The target is a histidine phosphatase family protein from Actinomycetes.

Target sequence: MRGCGRSVSGRLRGDRTRGCPGRQIPAPDDDRLDHRGPVPGAETRREVATRVQACVRELMADRDHDHVVVTHGYAQTFVVTTWLQVPTEAVGFASFATRPGAITHLRHDDYWRNRAVVALADTSHLEGGLQDPH

Starting minibinder, 90 residues: QNKFTPMVIANLDPKEVESKKEFLKEMDESVEKIKKILEKSGTGKPEVQSVDSKGGEEAPGPVVLKVPKSPKGKVELTPEFKKALKEALQ

Every structure and every effect on binding described here is a computational prediction, not a measurement.

## Mutant 1: position 13

Consider D to V at position 13, in a binder loop. Predicted affinity was about level with the starting design, which remained the parent, the best design so far. Both side chains rested against target H72, suggesting that this contact did not need a negative charge.

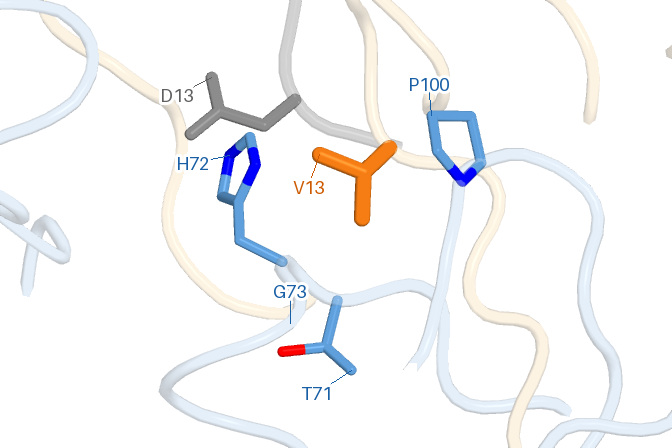
D to V at position 13 near target H72 and P100, with the old side chain gray, the new one orange and target residues blue. The close-ups each come from a single predicted structure, whose polar contacts are dashed; the text follows the consensus of the predictions, so the two can differ.

## Mutant 2: position 6

With P to N at position 6, in the binder's first strand, predicted binding went up. Proline had touched target D66 and shared a backbone hydrogen bond with target H67. Asparagine kept both contacts and added hydrogen bonds to target D66 and H105, while binder K3 and T5 gained backbone pairing with the target.

Unlike proline, asparagine has a backbone NH and a polar side chain, which probably suited both the strand and its polar neighbors. This mutant became the parent.

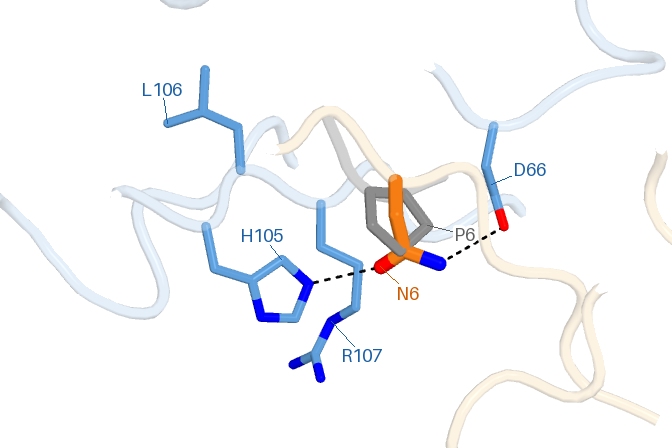
P to N at position 6, with target D66 and H105.

## Mutant 3: position 68

P to L at position 68, in the third strand, gave a binder predicted to bind about as strongly as the parent. Leucine lay against target H65 just as proline had, finding no new partner. The edit was not kept.

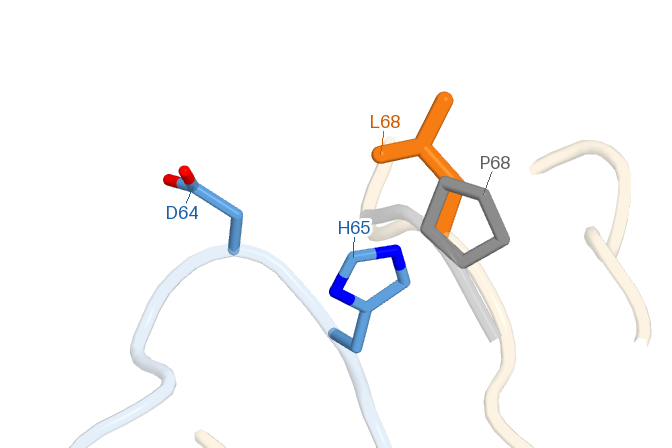
P to L at position 68, beside target D64 and H65.

## Mutant 4: position 8

V to D at position 8, within the first strand, disfavored predicted binding and was dropped. Valine had made backbone hydrogen bonds with target H67 and V69, but the mutant could not be placed reliably on the target. Aspartate is a poor strand former and costly to bury, so it may have disrupted that pairing.

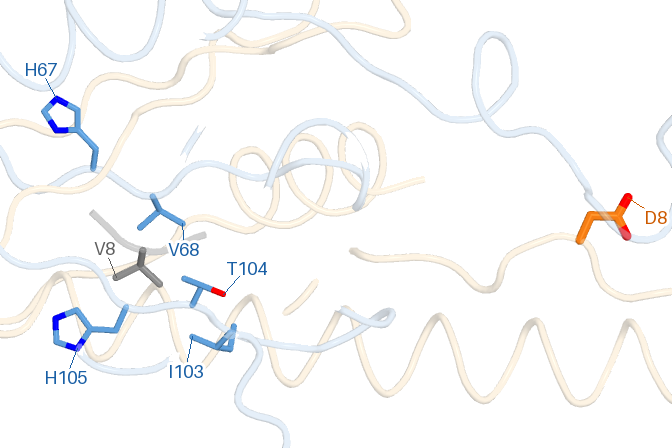
V to D at position 8, laid onto the parent's pose near target H67, V68 and H105.

## Mutant 5: position 68

Take P to V at position 68. Modelled affinity was neither clearly raised nor lowered, and the parent stayed. Where proline had touched target H65, valine paired its backbone with target V68. Binder K69 meanwhile lost hydrogen bonds to target R63 and D64, so gains and losses may have cancelled.

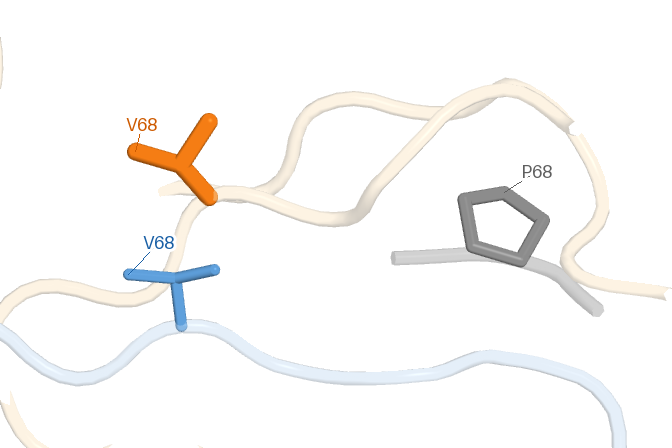
P to V at position 68 beside target V68, with the parent laid onto the new pose.

## Mutant 6: position 11

After N to Q at position 11, at the end of the first strand, predicted binding stayed put. The longer side chain traded hydrogen bonds with target T98 and R99 for one to target G73. Backbone bonds to target G101 and A102 survived and perhaps mattered more. Asparagine was retained.

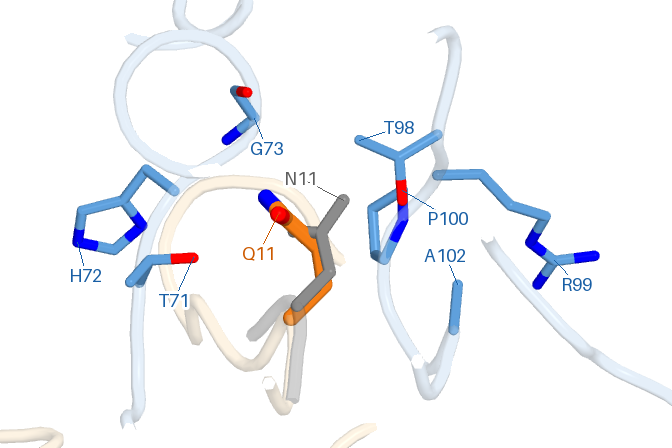
N to Q at position 11, among target G73, T98, R99 and A102.

## Mutant 7: position 12

L to F at position 12, in the loop after the first strand, was predicted to bind more strongly than the parent. Leucine had leaned on target V70. Phenylalanine met target G101 and formed a backbone hydrogen bond with target T71. The larger ring may have settled the loop so that strand pairing could extend. The edit was carried forward.

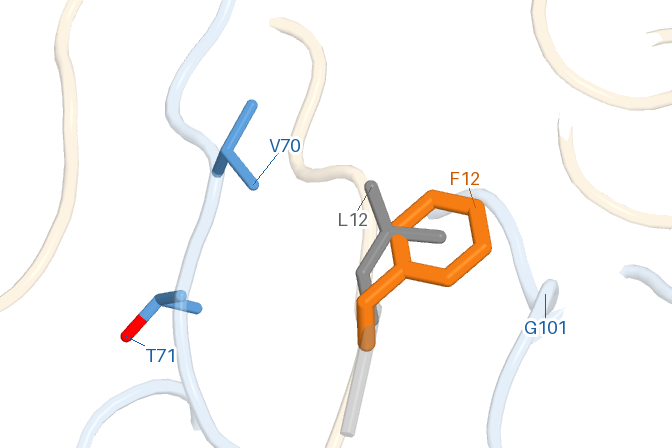
L to F at position 12, with target V70, T71 and G101.

## Mutant 8: position 37

I to N at position 37, within the first helix, favored predicted binding and gave a new parent. Isoleucine had sat against target H105, whereas asparagine had no lasting target contact. The binder shifted, bringing its L77 onto target H105 and its V31 onto target V70, and losing the salt bridge from its E26 to target R99. Any benefit probably came indirectly, through this rearrangement.

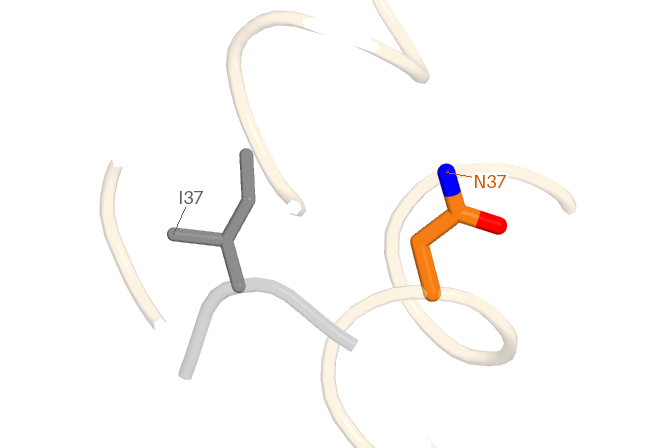
I to N at position 37, with the parent laid onto the new pose.

## Mutant 9: position 58

Consider E to Q at position 58, in a loop. Expected affinity was essentially unchanged, so glutamate stayed. It had no consistent partner, and glutamine only grazed target G41, A42 and E43, apparently too lightly to matter.

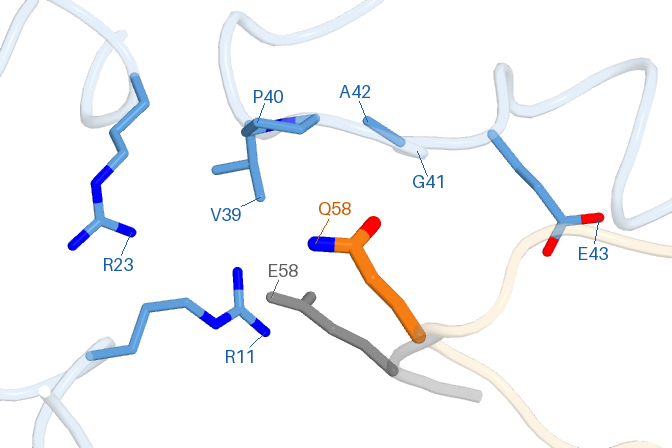
E to Q at position 58, near target G41, A42 and E43.

## Mutant 10: position 57

With E to Q at position 57, in the same loop, predicted binding held steady. Neither side chain engaged the target consistently. A salt bridge appeared between binder D52 and target R51 without evident benefit, and the edit was left behind.

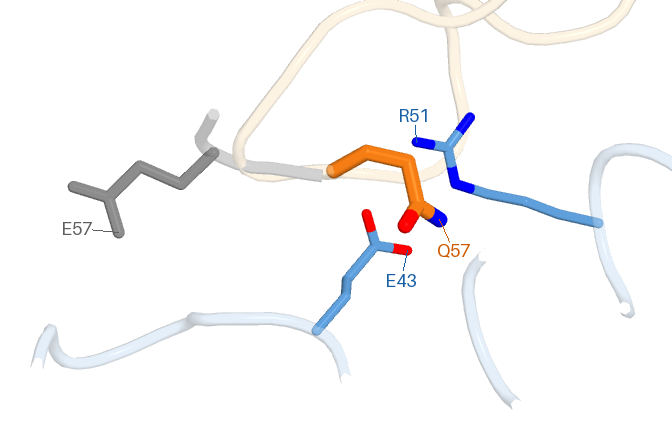
E to Q at position 57 near target E43 and R51, with the parent laid onto the new pose.

## Mutant 11: position 65

L to S at position 65, in the third strand, was predicted to bind far more weakly than the parent and was discarded. Leucine had held target V68 through both a backbone hydrogen bond and packing. The mutant had no dependable binding arrangement. Small, polar serine likely removed hydrophobic support for the strand, the binder's fold or both.

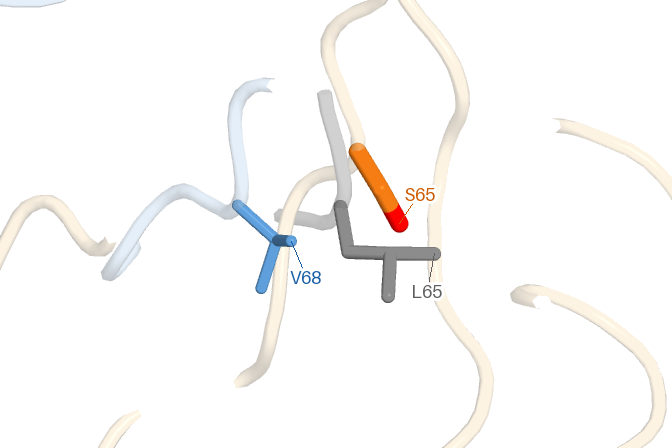
L to S at position 65, with target V68.

## Mutant 12: position 3

K to Y at position 3, in the N-terminal loop, had a neutral influence on computed binding and was not adopted. Both residues touched target D110 and paired with its backbone, an interaction that seemed indifferent to the swap.

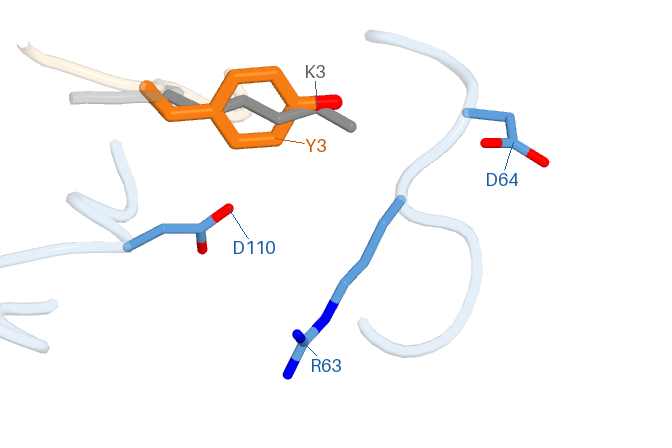
K to Y at position 3, near target R63, D64 and D110.

## Mutant 13: position 68

Take P to L at position 68 again, now in a parent carrying F12 and N37. Predicted affinity was raised, and this mutant became the parent. Proline had only brushed target H65. Leucine packed against target V68 and paired with its backbone, the role binder L65 had held, so the third strand had slid by three residues. Binder M27 also gained contacts with target V70 and T71.

The same edit had been neutral in mutant 3. Its value apparently depended on F12, N37 or both.

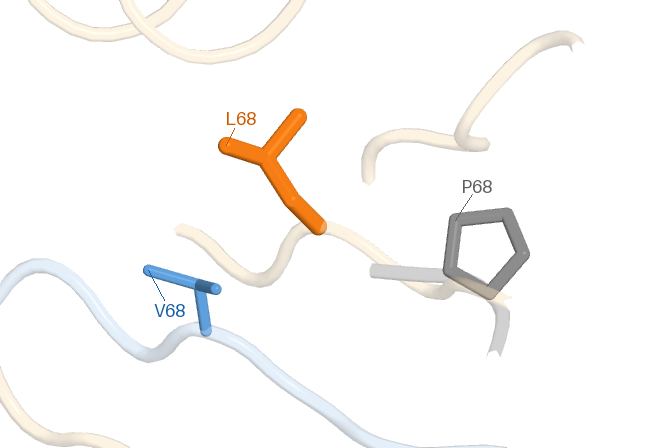
P to L at position 68 beside target V68, with the previous parent laid onto the new pose.

## Mutant 14: position 59

After A to V at position 59, in the loop before the third strand, modelled binding barely moved. Alanine had touched target Y74, while valine found no stable partner, suggesting that this contact contributed little. The parent was unchanged.

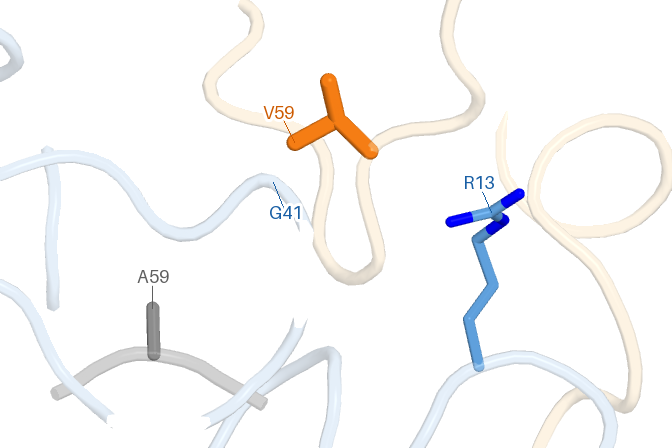
A to V at position 59 near target R13 and G41, with the parent laid onto the new pose.

## Mutant 15: position 68

L to V at position 68 was predicted to bind about as strongly as the parent. Valine kept the backbone bond to target V68 but lost leucine's packing there, so that packing was probably not essential to the gain in mutant 13. Leucine stayed.

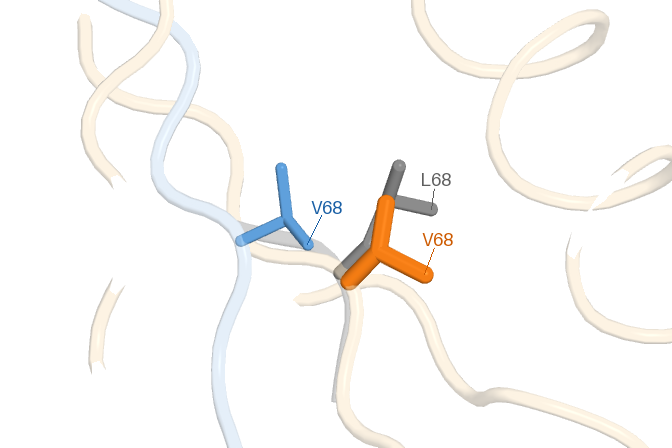
L to V at position 68, opposite target V68.

## Mutant 16: position 57

E to K at position 57 had a neutral influence on predicted binding and was not kept. In this parent, glutamate reached target H35, whereas lysine made no persistent contact. With glutamine also tolerated earlier, charge seemed unimportant at this loop position.

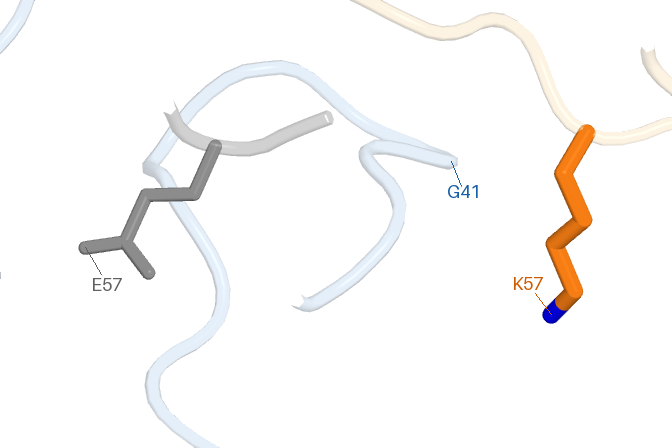
E to K at position 57 near target G41, with the parent laid onto the new pose.

## Mutant 17: position 89

Consider L to A at position 89, in the second helix. Predicted affinity was lowered, so leucine was retained. It had nestled against target G101, while alanine scarcely reached target P100 and G101. Binder M27 and V67 also lost contacts with target V70 and V69, respectively. Leucine's bulk probably helped hold the surrounding interface together.

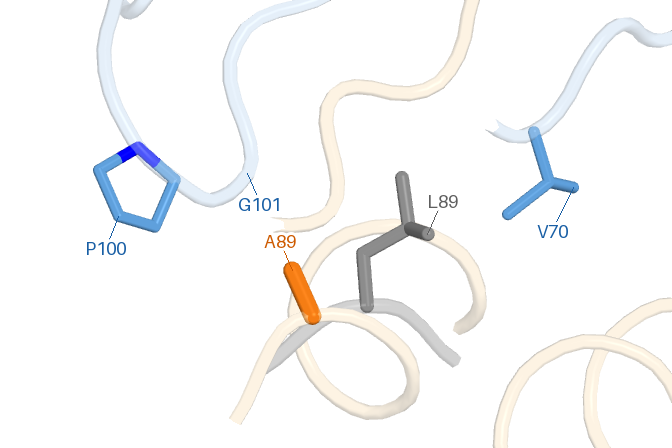
L to A at position 89, with target V70, P100 and G101.

## What this target wants

The best design was mutant 13, which combined P to N at position 6, L to F at position 12, I to N at position 37 and P to L at position 68. Its interface was modelled with confidence, and its predicted binding was far better than the starting design's.

Final sequence: QNKFTNMVIANFDPKEVESKKEFLKEMDESVEKIKKNLEKSGTGKPEVQSVDSKGGEEAPGPVVLKVLKSPKGKVELTPEFKKALKEALQ

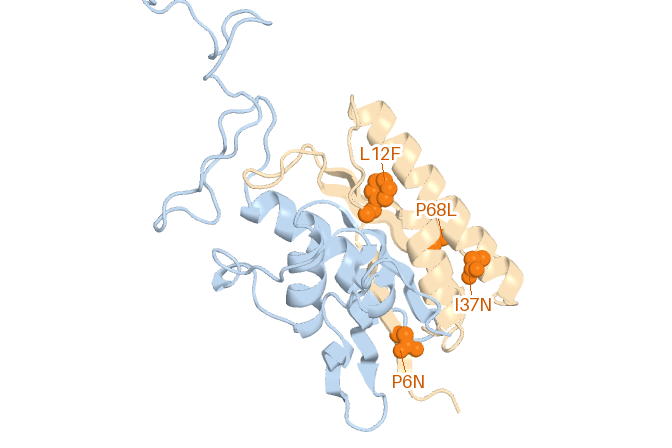
The final complex, with the target pale blue, the binder pale orange and side chains that differ from the start as orange spheres.

The predictions favored a binder that paired strands with the target. Binder positions 5 to 12 hydrogen bonded along target H67 to T71 and G101 to H108, with hydrophobic binder M7 and I9 packing against the target. Asparagine suited position 6, beside target D66 and H105, and phenylalanine suited position 12, beside target V70. In the third strand, binder V64, K66, L68 and S70 paired with target H72, V70, V68 and D66.

The predictions also favored valine over aspartate at position 8, and bulky leucine over a small side chain at 65 and 89. Polar asparagine beat isoleucine at 37 despite losing target contact. With F12 and N37 in place, leucine beat proline at 68, and valine did about as well as leucine. Binder positions 3, 11, 13 and 57 to 59 tolerated the edits tried without clear gain.

On these predictions, avoid proline in the pairing strands, a negative charge at position 8, and trimming the leucines at 65 and 89. A neutral edit may deserve another try once the binder's pose has changed.